# Redesigning an antibody Fv against a major tropism determinant N-terminal domain protein

The target is the major tropism determinant N-terminal domain-containing protein from *Methylovirgula*.

Target sequence (its residues are written without a prefix): MAEQLQLRRGTNAEILAFLGAQGEVVVDTTNNRAVVQDGSTTGGFPAAKLIEVVLNSTATNITAHSGGGQASAVELVATINRITTVAAANDSVKLAPSGPTNVVQIVINDGTNSAQVYGTGSDTINGAAAATGVALAAGKIGIYFSPATGIWRGGTLN

Starting antibody Fv (H: heavy chain, L: light chain, each numbered sequentially): VH: QVQLQQPGADLVRPGVSVKLSCKASGYTFTRTYMNWVKQRPGQGLEWIGMILPLKGSTRLSQKFKDKATLTVDKSSSTAYMQLSSPTSEDSAVYYCARPPSIDDYKGYWGQGTLVTVSA VL: DIVLTQSPASLTVSLGQRATISCRASKSLSDGRDNSLEWYQQKPGQPPKLLIYRASTLASGIPARFSGSGSRTDFTLTINPVEADDVATYYCQQYLTLSYTFGGGTKLEIK

Computed backbone of the complex, before any changes:
Amino acid sequence: MAEQLQLRRGTNAEILAFLGAQGEVVVDTTNNRAVVQDGSTTGGFPAAKLIEVVLNSTATNITAHSGGGQASAVELVATINRITTVAAANDSVKLAPSGPTNVVQIVINDGTNSAQVYGTGSDTINGAAAATGVALAAGKIGIYFSPATGIWRGGTLN
Amino acid sequence: QVQLQQPGADLVRPGVSVKLSCKASGYTFTRTYMNWVKQRPGQGLEWIGMILPLKGSTRLSQKFKDKATLTVDKSSSTAYMQLSSPTSEDSAVYYCARPPSIDDYKGYWGQGTLVTVSA
Amino acid sequence: DIVLTQSPASLTVSLGQRATISCRASKSLSDGRDNSLEWYQQKPGQPPKLLIYRASTLASGIPARFSGSGSRTDFTLTINPVEADDVATYYCQQYLTLSYTFGGGTKLEIK
Repeated sequence: MAEQLQLRRGTNAEILAFLGAQGEVVVDTTNNRAVVQDGSTTGGFPAAKLIEVVLNSTATNITAHSGGGQASAVELVATINRITTVAAANDSVKLAPSGPTNVVQIVINDGTNSAQVYGTGSDTINGAAAATGVALAAGKIGIYFSPATGIWRGGTLN
Repeated sequence: QVQLQQPGADLVRPGVSVKLSCKASGYTFTRTYMNWVKQRPGQGLEWIGMILPLKGSTRLSQKFKDKATLTVDKSSSTAYMQLSSPTSEDSAVYYCARPPSIDDYKGYWGQGTLVTVSA
Repeated sequence: DIVLTQSPASLTVSLGQRATISCRASKSLSDGRDNSLEWYQQKPGQPPKLLIYRASTLASGIPARFSGSGSRTDFTLTINPVEADDVATYYCQQYLTLSYTFGGGTKLEIK
């Protein structure tokens, strides 16, 4: 007969007040998560659930929108986005909407012309008006961080 | 077997700081918060604050942050609460307590120390 | 700080009857599943004694005539039937965060 093993457990409020031994794992029954104890930090270290982490995804073979502009810009849906075709300068892509679940996007321009990168909707990049966007030169990598909803800050790497 | 031992009474002159003690036994003193609670005669319970003996880290209620100082002596498993500049408003019974936790869901309380600030 | 308001301040009941004590919180004590509220009994000259935790879970060794109910901001301690040994003051306490607070207390007397 198989035997259940139930770890020591409590509600989130009870875990917050608990100091466990180093290497002990307790269960937060409010959030259904493991909490690792280090012997010195009250409340321990809650394990992240998969849905709570930024998904490391890659998209490639992206063609920037011919003719440019924010409205028809290709939305970048991954964390790492490789543009392989930019038929003319200012052909466009846009970052997915900023928010608590989308705080970093990377855009690689492996095309032969400069792409224009926009935010979605009213999202701004480096303070530029939403409909202006920012350039990403051929061969450059753009990295964009969202410190708050509606706002992107970013720069380019080689 | 968990015991929290407090002196029964302490007579204090106004303005002379007093340090109350709470000696713990029967559990791992360093890993469990020790709470302090005030109760004036005929009045309700007021939470003063807590200390985690392992690191000496404290949390104090806003009302007591300038009145109470919490410390521990880990070698003697003793928690202390110091009252600064006592007035008649500080005359009360002061309890130390180990709150319920996921170790067990039992609250353990000292018998309290009656502090009387002579006017 | 989370304010806990108890009512009534005092309550007189006959032996064998039901006593009902209310505690209202200024913020929700719920995490969606559990409520971080405790009930304590304090007899004269004694430290408080835990009756109930998580709003409705009976502490070890406490008679089943004590029960807790409610959620979020409104909580109730029920004593049914009331016995002579229940003469005491009852306090609610929240432990939602590491900044605890008590209710003002409800004194129970028997007619």

All structures and binding outcomes below were computed from predicted interfaces; none has been measured.

## Trial 1: H:Y105N + L:R33Y

The interaction made by the H:Y105N + L:R33Y variant was predicted to lose strength against the current lead, here the starting design, which stayed in place. H:Y105, in CDR-H3, had packed on target E14 and hydrogen-bonded to it and to the backbone of R9. L:R33, in CDR-L1, had hydrogen-bonded to the backbone of T29. No reliable pose emerged for the variant, so its new contacts are unknown. Asparagine lacks tyrosine's aromatic ring, which may have cost packing on E14.

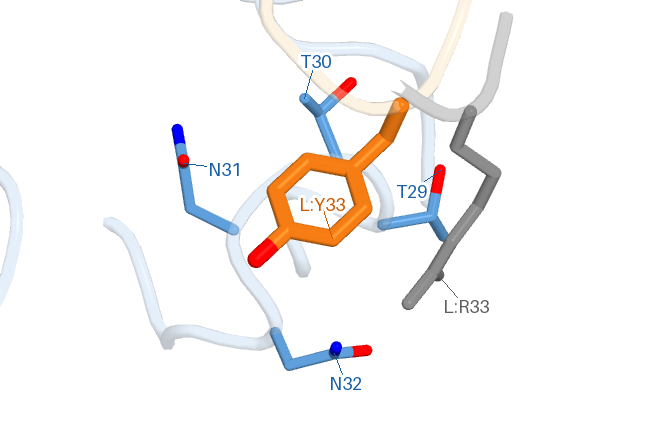
Close-up of L:R33Y, with the old side chain gray, the new one orange and target residues T29, T30, N31 and N32 blue. In every panel, a dashed line is a polar contact in that particular model; the text goes by what most predictions agree on, which may be fewer bonds.

## Trial 2: H:R31L + L:D31Q + L:R54S

Binding after H:R31L + L:D31Q + L:R54S was predicted to be worse than that of the current lead, and none of the edits was kept. In CDR-H1, H:R31 had packed on target L19, with its charge uncomfortably near that of R8. L:D31, in CDR-L1, had hydrogen-bonded to T30, and L:R54, in CDR-L2, had formed a salt bridge with E14. The variant's pose was too uncertain to read. Serine has no charge to offer E14, a plausible part of the loss.

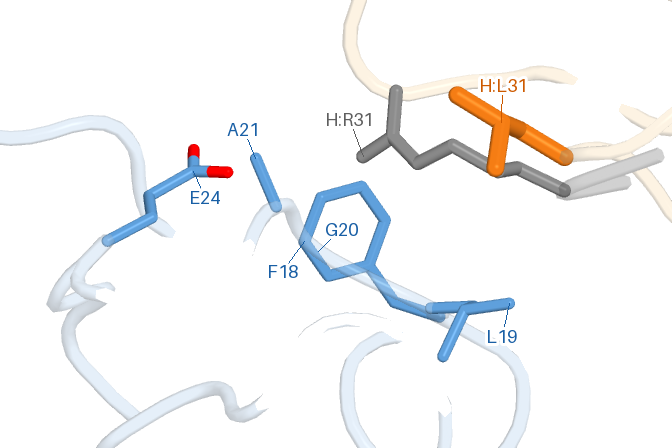
Close-up of H:R31L, the variant laid onto the earlier design's pose, with target residues F18, L19, G20, A21 and E24.

## Trial 3: H:Y33F + H:Y105L + L:S99P

With H:Y33F + H:Y105L + L:S99P, the binder was predicted to be looser than the current lead, which was retained. H:Y33, in CDR-H1, had packed on target T42; H:Y105 had held E14 and the backbone of R9; L:S99, in CDR-L3, had made no steady contact. The new pose could not be trusted. Leucine cannot hydrogen-bond through its side chain, so the change at H:105 may have hurt, but the trial does not separate the three edits.

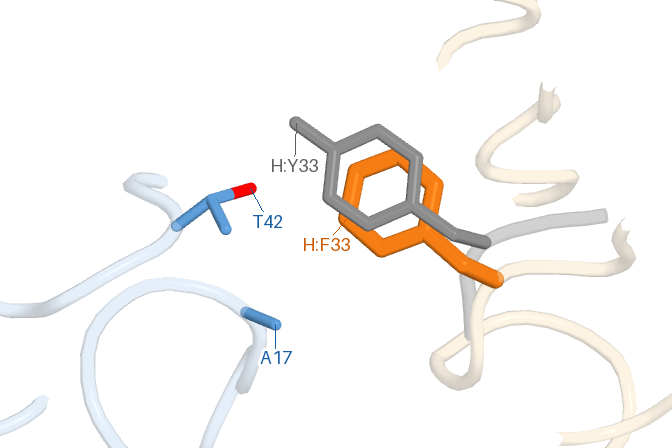
Close-up of H:Y33F, with target residues A17 and T42.

## Trial 4: H:Y33F + H:S57E + L:D34E

The interaction made by the H:Y33F + H:S57E + L:D34E variant was predicted to gain strength over the current lead, so all three edits were carried forward. H:F33 still packed on target T42 and now also on A17. In CDR-H2, H:S57 had touched nothing steadily, and H:E57 made only slight contact with T42. In CDR-L1, L:E34 packed on T11 as L:D34 had. The less polar ring of phenylalanine may have suited A17, though the edits were not tested singly.

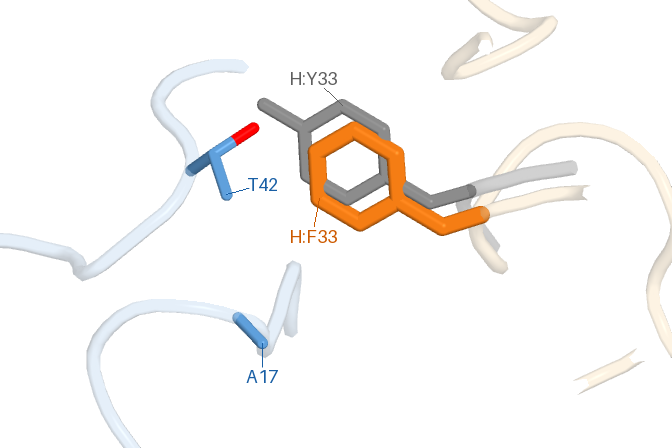
Close-up of H:Y33F, with target residues A17 and T42.

## Trial 5: L:D31S + L:R54H

Binding after L:D31S + L:R54H was predicted to be worse than that of the current lead, and both edits were dropped. L:D31 had hydrogen-bonded to target T30 and packed on it, while L:R54 had packed on T11 and paired with the charge of E14. No dependable pose was available for the variant. Histidine is often neutral, so it may have been a weaker partner for E14 than arginine.

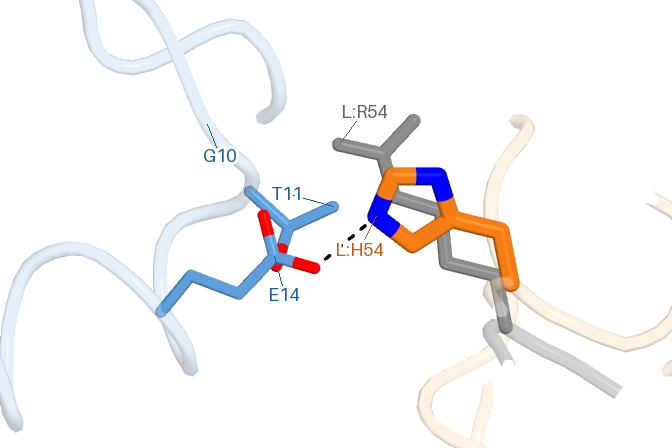
Close-up of L:R54H, with target residues G10, T11 and E14.

## Trial 6: H:R31L + L:S36R + L:L98Y

With H:R31L + L:S36R + L:L98Y, the binder was predicted to be much looser than the current lead, which did not change. H:R31 had packed on target L19 and A21, L:S36 in CDR-L1 had grazed A13, and L:L98 in CDR-L3 had packed on A17. The variant could not be placed with confidence. Two small-to-large or reshaped side chains on the light chain may have crowded the small alanines, but the blame cannot be divided.

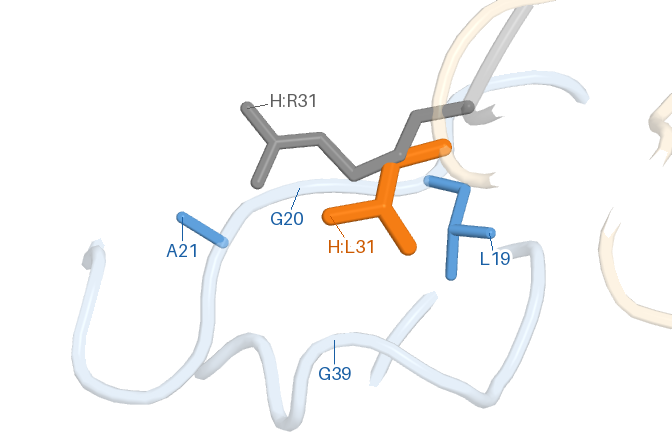
Close-up of H:R31L, with target residues L19, G20, A21 and G39.

## Trial 7: H:I102L + H:Y105R

The interaction made by the H:I102L + H:Y105R variant was predicted to keep about the strength of the current lead, and the edits were not adopted. H:I102, in CDR-H3, had packed on target R8, R9, E14, F18 and V26; H:L102 kept all of these and added I15. H:R105 kept the hydrogen bond to the backbone of R9 and exchanged tyrosine's contacts with E14 for a salt bridge. Both replacements probably preserved the essential character: greasy at 102, able to engage E14 at 105.

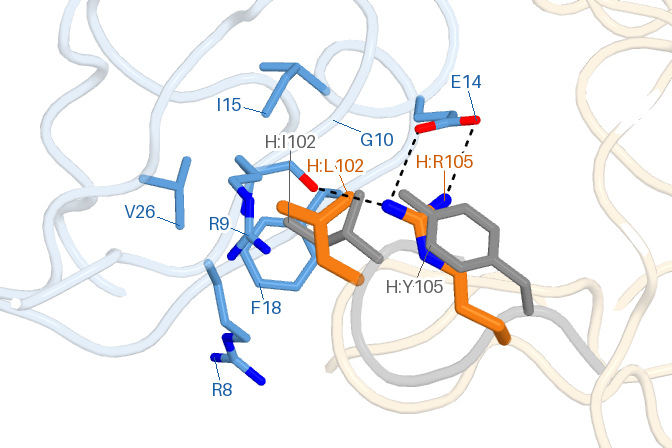
Close-up of H:I102L and H:Y105R, with target residues R8, R9, G10, E14, I15, F18 and V26.

## Trial 8: H:E57N + L:D31N + L:E34D

Binding after H:E57N + L:D31N + L:E34D was predicted to be far worse than that of the current lead, which stood. H:E57 had only brushed target T42, L:E34 had packed on T11, and L:D31 had hydrogen-bonded to T30. The variant gave no trustworthy pose. Each edit removed a negative charge or shortened an acidic side chain; the loss of charge at L:31 may have mattered, but this trial cannot isolate it.

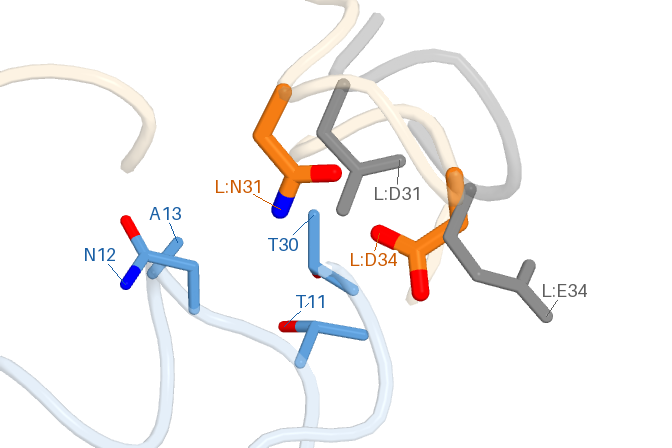
Close-up of L:D31N and L:E34D, the variant laid onto the earlier design's pose, with target residues T11, N12, A13 and T30.

## Trial 9: L:S30A + L:L98T

With L:S30A + L:L98T, the binder was predicted to be tighter than the current lead, and both edits were kept. L:30, in CDR-L1, had no steady contact before or after, and L:T98 gave up the packing on target A17. Elsewhere, H:R31 gained hydrogen bonds to the backbones of G20 and G39, and H:R59 gained one to that of L16. Others vanished: H:L54 on S40, H:Y105 to the backbone of R9 and L:R33 to that of T29. These mixed shifts do not clearly explain the gain.

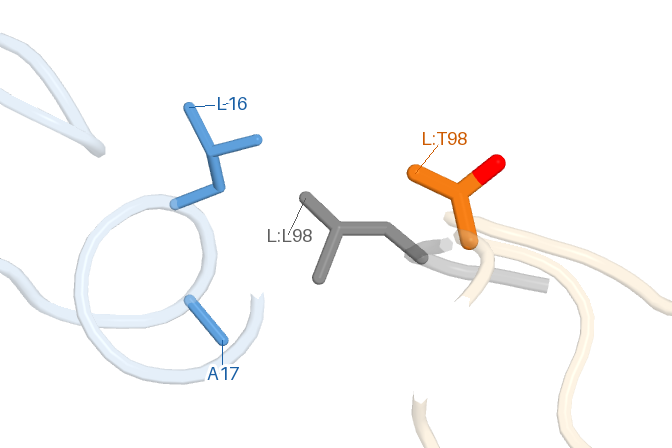
Close-up of L:L98T, with target residues L16 and A17.

## Trial 10: H:L52M + H:P100R + H:K106R

The interaction made by the H:L52M + H:P100R + H:K106R variant was predicted to gain strength over the current lead, and all three edits went forward. In CDR-H2, H:M52 kept its packing on target L19 but lost T42. In CDR-H3, H:R100 formed a salt bridge with E14 where proline had touched nothing, and H:R106 stayed out of contact. H:Y105 left E14 and regained the backbone of R9. Pairing opposite charges at H:100 and E14 is a likely contributor, not a proven one.

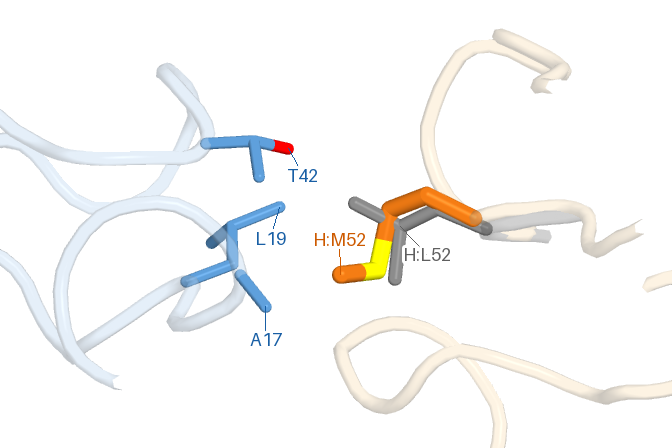
Close-up of H:L52M, with target residues A17, L19 and T42.

## Trial 11: L:D31F + L:E34A + L:Y100W

Binding after L:D31F + L:E34A + L:Y100W was predicted to be far worse than that of the current lead, so nothing changed. By now L:D31 hydrogen-bonded to target T11, T30 and the backbone of A13. L:E34 packed on T11, and L:Y100 in CDR-L3 only grazed A17. The variant's pose was unreliable. Phenylalanine cannot replace aspartate's side-chain hydrogen bonds, which probably counted against it.

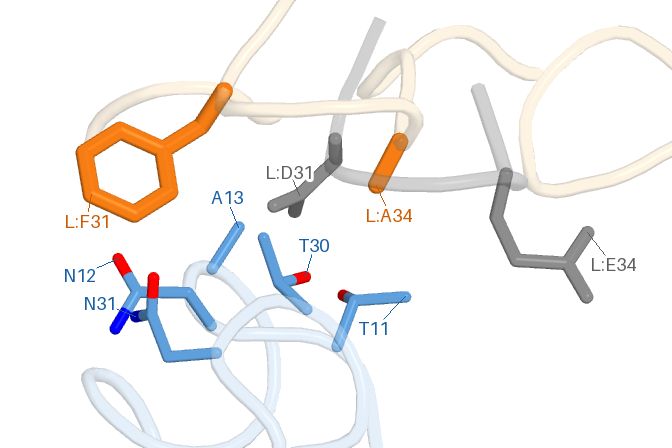
Close-up of L:D31F and L:E34A, with target residues T11, N12, A13, T30 and N31.

## Trial 12: H:T32K + H:T58I + H:P99Y

With H:T32K + H:T58I + H:P99Y, the binder was predicted to be tighter than the current lead, and the three edits were adopted. They sat in CDR-H1, CDR-H2 and CDR-H3 respectively, and none of the positions made steady contact with the target before or after. The contacts therefore do not explain the gain.

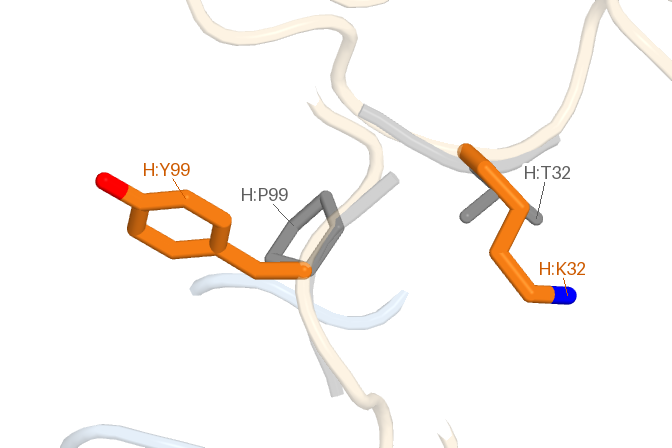
Close-up of H:T32K and H:P99Y, with no target residue close enough to be drawn.

## Trial 13: H:M52L + H:I102P + L:D31N

The interaction made by the H:M52L + H:I102P + L:D31N variant was predicted to lose much strength against the current lead, which remained. H:L52 still packed on target L19. H:P102 kept R8 and F18 but lost R9 and V26. L:N31 kept T30 and the backbone of A13, gained N12 and lost T11. H:L54 and H:K55 also came off S40. Proline's smaller greasy surface may have weakened the packing at H:102.

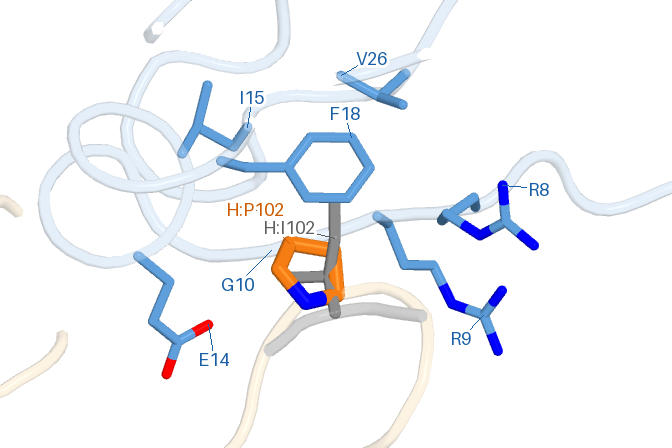
Close-up of H:I102P, with target residues R8, R9, G10, E14, I15, F18 and V26.

## Trial 14: H:L54D + H:I102V + H:D103T

Binding after H:L54D + H:I102V + H:D103T was predicted to be worse than that of the current lead, and the edits were discarded. H:D54, in CDR-H2, stayed on target L19 but lost S40. H:V102 kept R8 and F18 and lost R9 and V26, while H:T103 packed on R8 and F18 as aspartate had. Valine is smaller than isoleucine, which fits the reduced packing, but the other two edits may have contributed.

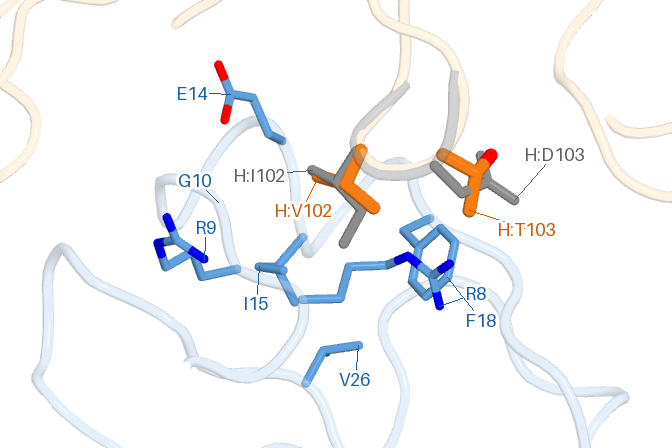
Close-up of H:I102V and H:D103T, with target residues R8, R9, G10, E14, I15, F18 and V26.

## Trial 15: H:R31K + H:Y105F

With H:R31K + H:Y105F, the binder was predicted to be about on par with the current lead, which was left as it was. H:K31 still packed on target L19 but lost the hydrogen bonds to the backbones of G20 and G39. H:Y105 had only skimmed R9, and H:F105 made no steady contact. Lysine's retained positive charge may have helped to offset the lost bonds.

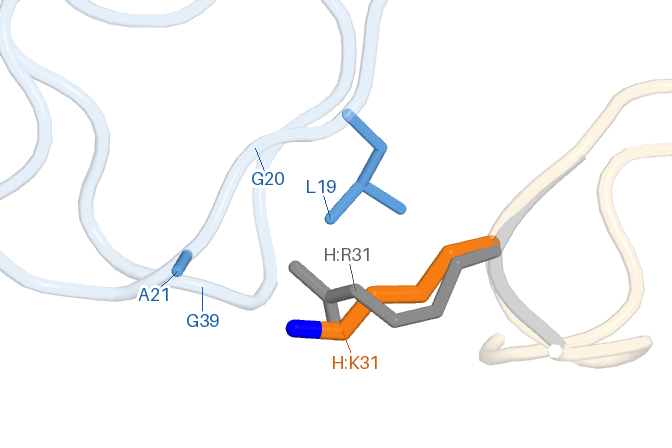
Close-up of H:R31K, with target residues L19, G20, A21 and G39.

## Trial 16: H:R31T + H:K55Y + L:Y100F

The interaction made by the H:R31T + H:K55Y + L:Y100F variant was predicted to lose strength against the current lead, and no edit was kept. H:T31 packed on target L19 but, like lysine, lost the backbones of G20 and G39. H:Y55, in CDR-H2, stayed on S40, and L:F100 lost a faint touch on A17. L:D31 also stopped packing on T30. Threonine lacks the positive charge that lysine kept, a possible reason for the different result.

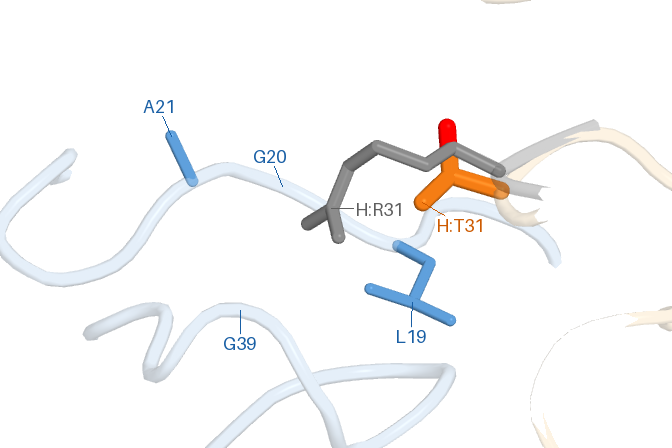
Close-up of H:R31T, with target residues L19, G20, A21 and G39.

## Trial 17: H:Y105E + L:S36E + L:R54V

Binding after H:Y105E + L:S36E + L:R54V was predicted to be worse than that of the current lead, which held. H:E105 made no steady contact. L:E36 gained a hydrogen bond to target T11, but L:D31 lost its own contacts with T11 and the backbone of A13. L:V54 packed on T11 and gave up the salt bridge with E14. Valine's lack of charge probably told here, even though H:R100 still reached E14.

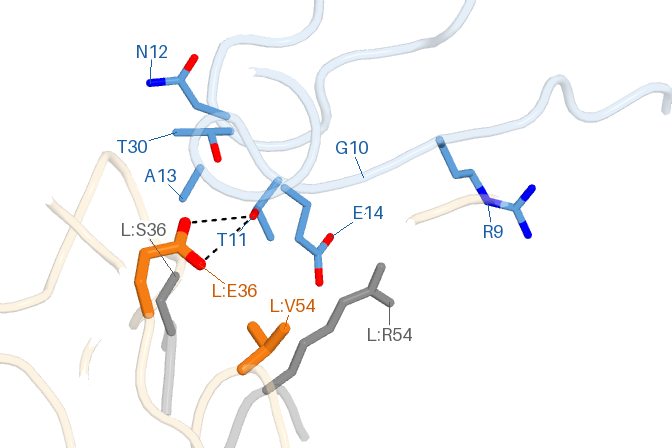
Close-up of L:S36E and L:R54V, with target residues R9, G10, T11, N12, A13, E14 and T30.

## Final design

The best design was the one adopted in trial 12, predicted to bind far better than the start.

Final sequence: VH: QVQLQQPGADLVRPGVSVKLSCKASGYTFTRKFMNWVKQRPGQGLEWIGMIMPLKGEIRLSQKFKDKATLTVDKSSSTAYMQLSSPTSEDSAVYYCARYRSIDDYRGYWGQGTLVTVSA VL: DIVLTQSPASLTVSLGQRATISCRASKSLADGRENSLEWYQQKPGQPPKLLIYRASTLASGIPARFSGSGSRTDFTLTINPVEADDVATYYCQQYLTTSYTFGGGTKLEIK

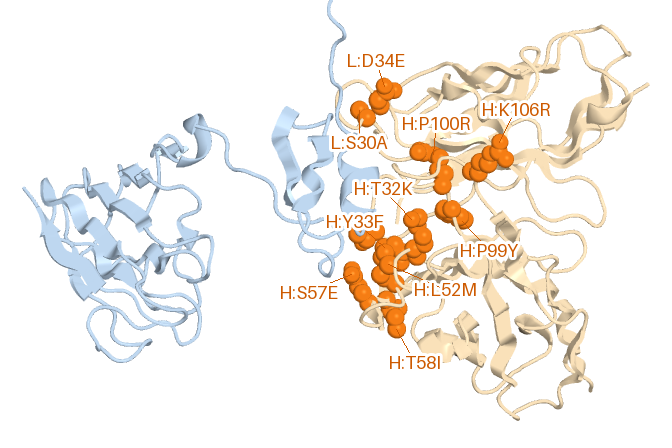
The whole final complex, target pale blue and binder pale orange, with side chains that differ from the start as orange spheres.

## What this target wants from a binder

The predictions favor positive charge facing target E14. L:R54 supplied it throughout, and serine, histidine and valine there all came in losing combinations. H:R100 added a second salt bridge in a winning one. H:105 was more forgiving: arginine and phenylalanine held level, while asparagine, leucine and glutamate appeared in losing sets.

At H:102, they favor a full-sized aliphatic side chain against R8, R9, F18 and V26. Leucine matched isoleucine; valine and proline lost contacts in weaker variants. Near L19, H:31 seems to want a long, positively charged side chain, since lysine held level while leucine and threonine came with losses. Leucine or methionine at H:52 packed there too, and H:L54 reached both L19 and S40.

At L:31, aspartate is the safest choice beside T11, A13 and T30. Serine, glutamine, asparagine and phenylalanine all accompanied losses, though never alone. Phenylalanine at H:33, packing on A17 and T42, appeared in both a losing and a winning set, so it is compatible with improvement rather than proven to cause it. L:98 did not need its greasy contact with A17, as threonine there was part of a gain.

The predictions advise against removing charge at L:54 or L:31, or trimming H:102. Some gains came from positions that never touched the target, so contacts alone are an incomplete guide, and most of these lessons still need single-edit tests.